User: The target is an Lcl C-terminal domain-containing protein from Marinomonas: MIRKIIVMMIGFITVGNVSASCRAAIAETTPTSNFEVSASDEVVIDKTTGLMWKRCLEGYSGTDCKTGDAIQATYVTALQNIASINSGSGFAGFTDWRMPNIKELRSIVEEQCNGLALNEDVFPYEDDGTAEDDIRLQFSNTPRPYREAGATWVLGVDFDDGAIVPFSVGSVETDSASLVGSYRLVRNAQ

The starting minibinder is: SKEEAREAIEEIEKIKEEERKKFKKLEEKNKGSDKSIRKNILKTYLYIMFFLIQLQQEYLDLLD

The predicted pose of the binder on its target:
Amino acid sequence: MIRKIIVMMIGFITVGNVSASCRAAIAETTPTSNFEVSASDEVVIDKTTGLMWKRCLEGYSGTDCKTGDAIQATYVTALQNIASINSGSGFAGFTDWRMPNIKELRSIVEEQCNGLALNEDVFPYEDDGTAEDDIRLQFSNTPRPYREAGATWVLGVDFDDGAIVPFSVGSVETDSASLVGSYRLVRNAQ
Amino acid sequence: SKEEAREAIEEIEKIKEEERKKFKKLEEKNKGSDKSIRKNILKTYLYIMFFLIQLQQEYLDLLD
Repeated sequence: MIRKIIVMMIGFITVGNVSASCRAAIAETTPTSNFEVSASDEVVIDKTTGLMWKRCLEGYSGTDCKTGDAIQATYVTALQNIASINSGSGFAGFTDWRMPNIKELRSIVEEQCNGLALNEDVFPYEDDGTAEDDIRLQFSNTPRPYREAGATWVLGVDFDDGAIVPFSVGSVETDSASLVGSYRLVRNAQ
Repeated sequence: SKEEAREAIEEIEKIKEEERKKFKKLEEKNKGSDKSIRKNILKTYLYIMFFLIQLQQEYLDLLD
């Protein structure tokens, strides 16, 4: 009995495609004037949050973020890559880069738009159809709280529409697949 | 009851394993498919598994 109910409920879970559009009746939530962009240093200061972002999605570089390709990594590998950046000379003179939490990551979602819910003037988006994998699924470091030890999940964002997506993070005691996502780095500006 | 909770936990674990197998098959079948199709397969799996895990946690809480 419970099996039939559960199978019926999961059968209603659907994921649809998102058409690209920006709705002129809705005000921008990430207007370019909120940011101080340094293309040469490849950093962005968000004046409304006091955060500094690494401008290019990890794996890309350059003043237009077009050199390289997005890193698609497991959550654990992404954390290891961040530690590697910080253990050397850092980036742009800083060694305190980190994965954003879900609130920070959501703060750069452009709510006016679907299909790409991100201000491309501030955060250049390189997926013009040439990347092999979808790079719009990005990790945060916010865990899904559990009362008991078990499978660990983090929240992320699909930048197609800004929706929150749960990610299973691997451990030897979860049977999560080797799930990969993209990621972007942040630090406190002061 | 506690016995009903144990039965539900076990049944949910079986459903989780079935969904993992379906996902692995779909992922392999769609290796050459468009990025959007492959992403939708992944997101569907993540939402289903997250729902099942949350539901299972509610039954686990009944055993405390």

Where do they meet?

Expert: The binder's first helix lies against the target's N-terminal helix, around Arg3, Ile6 and Ile10. Its second helix shares that surface and also reaches the target's Tyr146, Trp153 and Pro166, as well as an acidic patch including Asp158 and Asp160. All structures and outcomes here are computed, not measured.

User: What does changing binder serine 36 to glutamate do?

Expert: It ranks far below the start, which remains the incumbent. Ser36 only grazes target Asn17, and the variant has no reliable pose. Repulsion from the target's acidic patch is one possible cause.

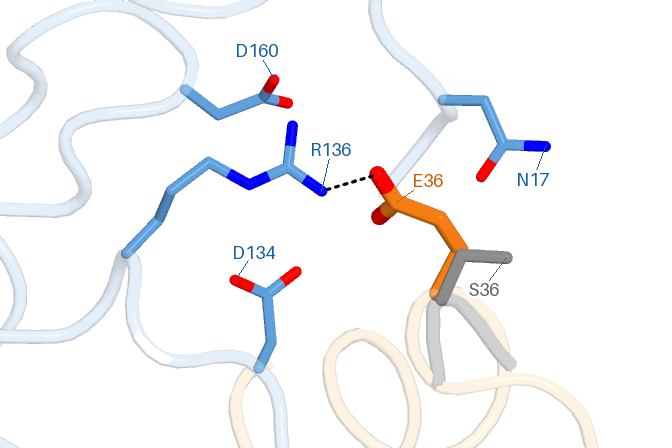
Serine 36 to glutamate near target Asn17, Asp134 and Asp160, with the old side chain gray, the new orange and target residues blue. In every panel, a dashed line is a polar contact in that particular model; the text follows the consensus of the predictions, so the two can differ.

User: And glutamate 18 to glycine?

Expert: Predicted affinity decreases. Glu18 forms a salt bridge with target Arg3, and without it the binder's placement is uncertain. Glycine may also loosen the helix.

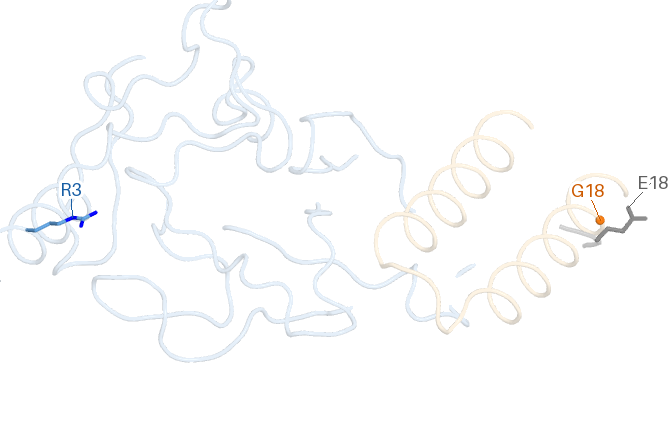
Glutamate 18 to glycine beside target Arg3.

User: What about combining glutamate 27 to methionine, serine 36 to arginine, isoleucine 48 to lysine and phenylalanine 50 to serine?

Expert: The combination ranks higher and becomes the incumbent. Met27 gains contact with target Ser178, Arg36 rests against target Asn17, and Lys48 keeps isoleucine's contacts with target Ile10 and Ile13. Ser50 still touches target Trp153 and Pro166, but trades packing against Arg144 for a hydrogen bond to Tyr146. This step alone cannot divide the credit.

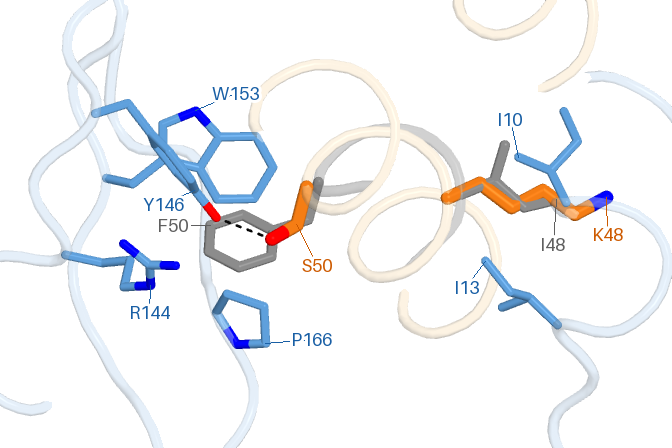
Phenylalanine 50 to serine and isoleucine 48 to lysine, with target Ile10, Ile13, Tyr146 and Trp153.

User: How does glutamine 57 to arginine fare?

Expert: The modelled interaction gets much weaker. Gln57 hydrogen-bonds to the backbone of target Arg147 and Glu148, whereas arginine merely brushes Tyr146. A long, positive side chain probably fits poorly beside Arg147.

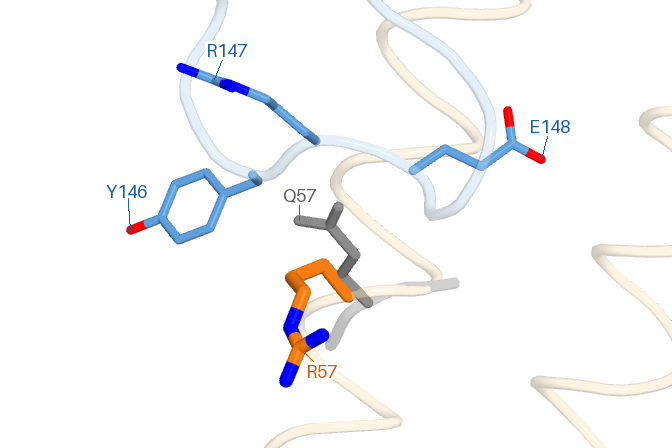
Glutamine 57 to arginine near target Tyr146, Arg147 and Glu148.

User: What if we revert serine 50 to phenylalanine?

Expert: It underperforms in silico, so serine stays. The ring regains target Arg144 but gives up the hydrogen bond to Tyr146, and binder Gln54 loses its bond to Arg144. This isolates a contribution from Ser50, plausibly through those polar contacts.

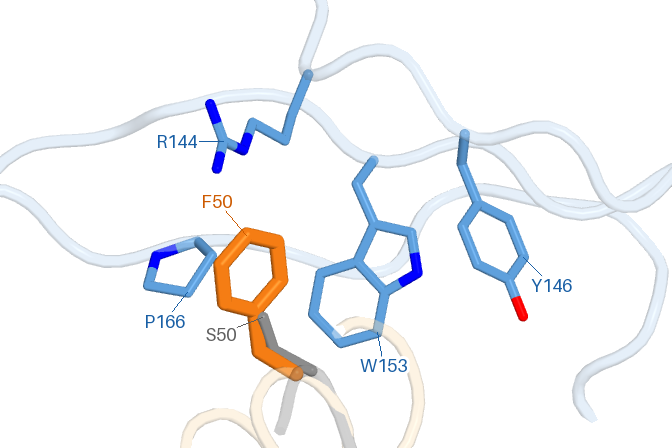
Serine 50 to phenylalanine among target Arg144, Tyr146, Trp153 and Pro166.

User: Tyrosine 45 to arginine?

Expert: Predicted affinity decreases sharply. Tyr45 lies against target Leu179, and the variant cannot be placed with confidence. An aromatic ring likely suits that nonpolar neighbour better than a charge does.

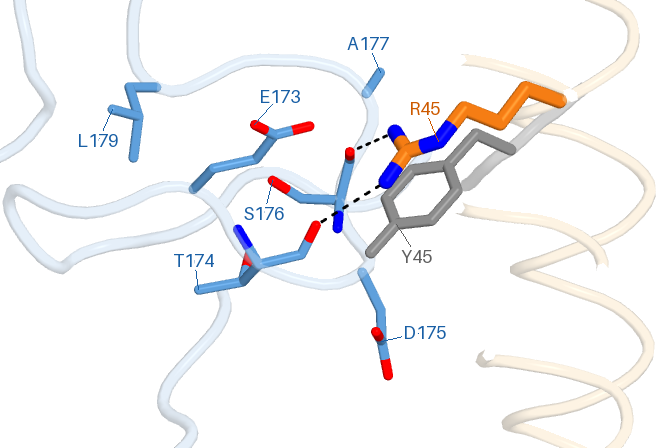
Tyrosine 45 to arginine near target Glu173, Asp175 and Leu179.

User: What happens with lysine 35 to arginine?

Expert: The ranking is essentially unchanged, and the incumbent keeps lysine. Both form a salt bridge with target Asp127. Arginine adds one with Asp160 but sits near the target's positive Arg136, so the effects may cancel.

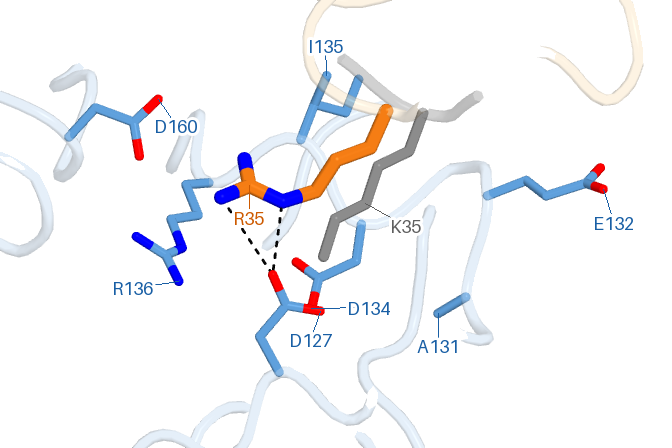
Lysine 35 to arginine with target Asp127, Arg136 and Asp160.

User: And leucine 52 to asparagine?

Expert: This edit is predicted to destabilize the complex greatly. Leu52 presses against target Ile10, while asparagine finds no lasting partner. The pose shifts and binder Glu11 loses target Ile2 and Arg3, suggesting that the leucine helps hold the target's helix in place.

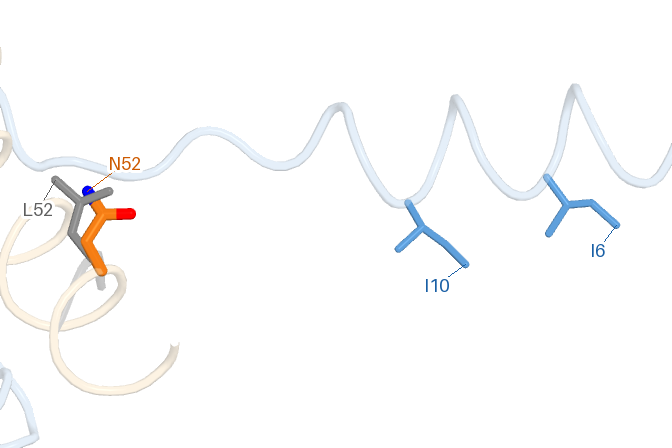
Leucine 52 to asparagine beside target Ile6 and Ile10.

User: Suppose one step changes glutamate 19 to leucine, aspartate 34 to asparagine, phenylalanine 51 to histidine and aspartate 61 to serine?

Expert: It ranks much lower, with no dependable pose. In the incumbent, Glu19 touches target Ile10, Phe51 covers target Met9, Ile10 and Ile13, and Asp61 pairs with target Arg147. Binder Asp34 has no steady contact. No single edit can be blamed.

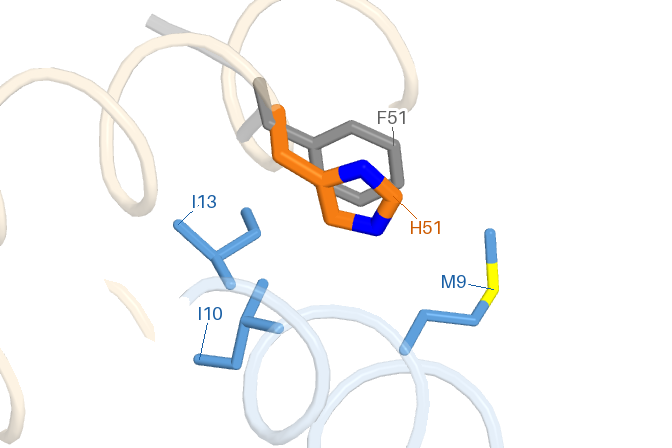
Phenylalanine 51 to histidine, overlaid on the earlier pose, with target Met9, Ile10 and Ile13.

User: What does leucine 46 to alanine do?

Expert: The modelled interaction gets weaker. Leu46 sits against target Trp153 and Phe167, while alanine touches only Pro166. It is probably too short to reach those rings.

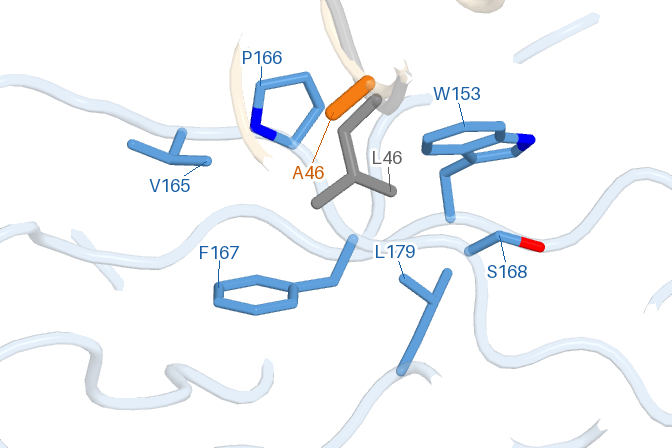
Leucine 46 to alanine near target Trp153, Pro166 and Phe167.

User: And leucine 46 to tryptophan?

Expert: That underperforms in silico by a wide margin. Tryptophan keeps target Phe167 and reaches Ile135, Leu137, Val165 and Leu179, but leaves Trp153. The pose shifts, and binder Lys16 loses its salt bridge with target Glu148. The bulk seems to gain local contacts at the expense of the overall fit.

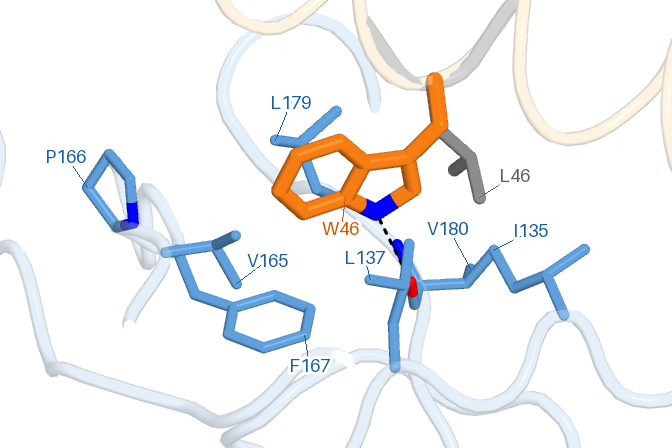
Leucine 46 to tryptophan, with the old binder overlaid on the new pose, near target Ile135, Leu137 and Phe167.

User: How about glutamine 57 to aspartate?

Expert: Predicted affinity increases, making this the incumbent. Asp57 keeps the contacts with target Tyr146 and Arg147, including the bond to Arg147's backbone, though the bond to Glu148 goes. Binder Leu60 now touches Arg147, and binder Lys24 pairs with target Asp175. Since arginine ranks far lower here, a negative charge plausibly suits this loop.

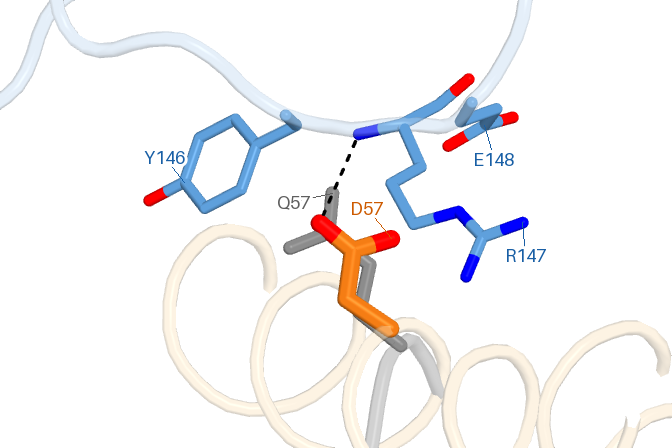
Glutamine 57 to aspartate beside target Tyr146, Arg147 and Glu148.

User: Glutamate 19 to glutamine?

Expert: It ranks far lower. The binder adopts a different pose, with Gln19 meeting target Asp161 and Ala163 instead of Ile10. Glutamate's one packing contact does not explain so large an effect.

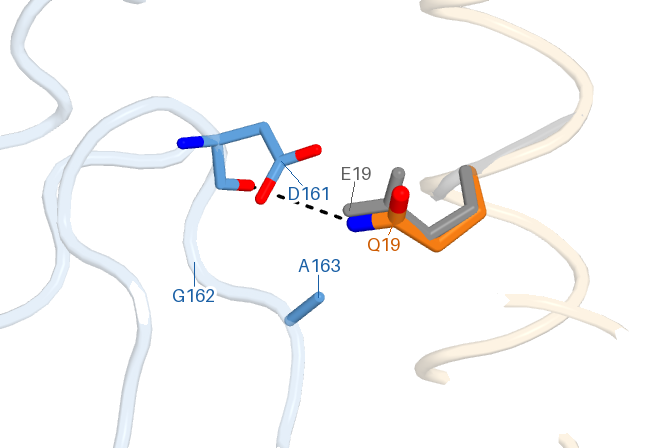
Glutamate 19 to glutamine, with the old binder overlaid on the new pose, near target Asp161 and Ala163.

User: What about glutamate 19 to alanine, asparagine 40 to valine, leucine 46 to methionine and leucine 52 to proline together?

Expert: They are predicted to destabilize the complex severely, and no trustworthy pose emerges. The edits replace residues touching target Ile10, Val15, Trp153 and Phe167, and remove binder Asn40's hydrogen bond to target Asn17. Proline may disrupt the second helix, but its effect is not isolated.

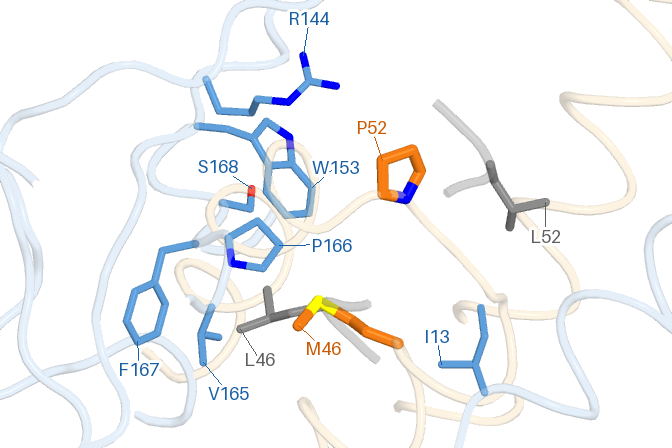
Leucine 46 to methionine and leucine 52 to proline, overlaid on the earlier pose, with target Ile13, Trp153 and Phe167.

User: How does tyrosine 47 to tryptophan compare?

Expert: Predicted affinity decreases. Tyr47 contacts target Val15, Val165 and Pro166 and hydrogen-bonds to the backbone of Ile164. Tryptophan retains only Pro166, perhaps because it is wider and lacks the hydroxyl.

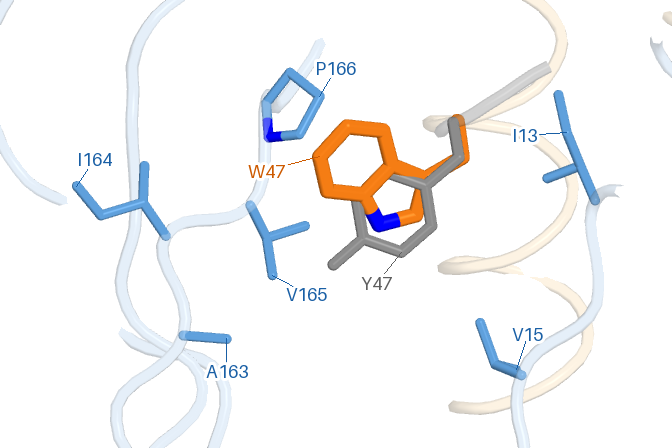
Tyrosine 47 to tryptophan among target Val15, Ile164, Val165 and Pro166.

User: And isoleucine 53 to tyrosine?

Expert: The modelled interaction gets stronger, and the edit joins the incumbent. Tyr53 keeps isoleucine's contacts with target Tyr146 and Trp153, adds Glu148 and Ala151, and hydrogen-bonds to Glu173. A ring with a polar tip appears to suit this aromatic site and its acidic rim.

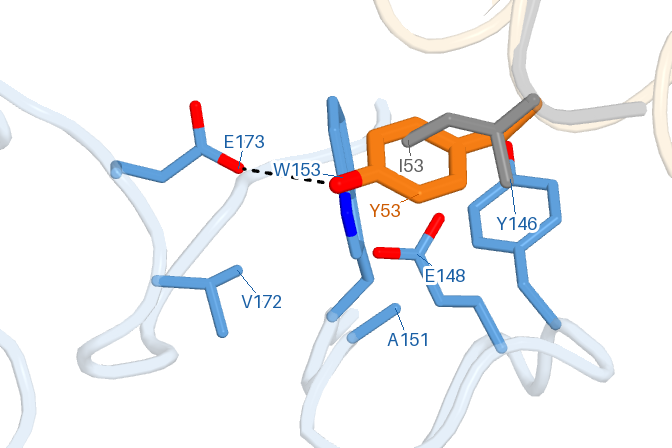
Isoleucine 53 to tyrosine with target Tyr146, Glu148, Trp153 and Glu173.

User: What about tyrosine 53 to methionine?

Expert: It ranks much lower, so tyrosine stays. Methionine holds target Tyr146 and Trp153 but loses Glu148, Ala151 and the bond to Glu173. That supports the idea that tyrosine offers more here than nonpolar packing alone.

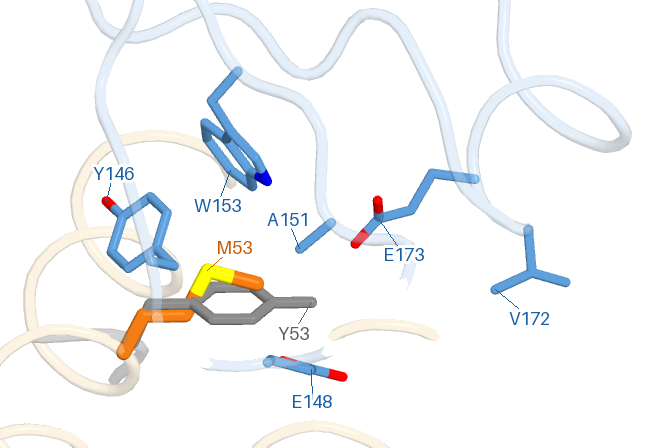
Tyrosine 53 to methionine with target Tyr146, Ala151, Trp153 and Glu173.

User: Which design is best overall?

Expert: The incumbent carrying Met27, Arg36, Lys48, Ser50, Tyr53 and Asp57 ranks far above the start and has a confidently predicted interface. Its sequence is: SKEEAREAIEEIEKIKEEERKKFKKLMEKNKGSDKRIRKNILKTYLYKMSFLYQLQDEYLDLLD

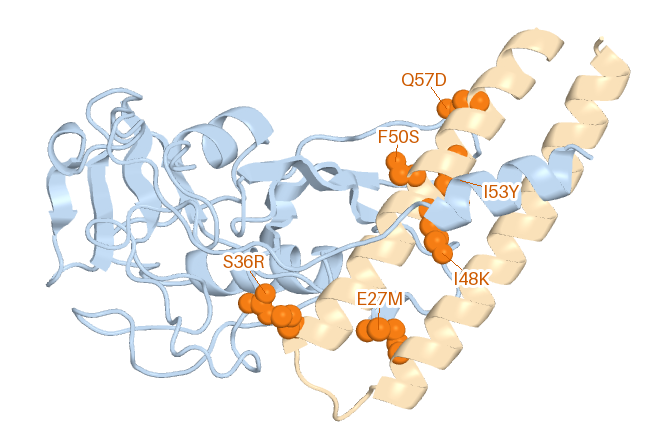
The final complex, with the target pale blue, the binder pale orange and side chains differing from the start as orange spheres.

User: What does this target want from a binder?

Expert: Around the target's Tyr146, Arg147 and Trp153, the predictions favor a small hydrogen-bonding serine at binder position 50, tyrosine at 53 and aspartate at 57. Position 46 prefers medium-sized leucine to alanine or tryptophan, and the tyrosines at 45 and 47 are worth keeping.

Along the target's N-terminal helix, they favor the binder's nonpolar Leu52, Glu18 for its salt bridge, and Glu19, although its role is unclear. Binder Lys35, Lys39 and Lys43 complement the target's acidic patch, with arginine doing about as well at 35. The separate value of binder Met27, Arg36 and Lys48 is unknown.

The predictions disfavor glutamate at 36, arginine at 45 or 57, glycine at 18, glutamine at 19, asparagine at 52, methionine at 53, and the bulk of tryptophan at 46 or 47.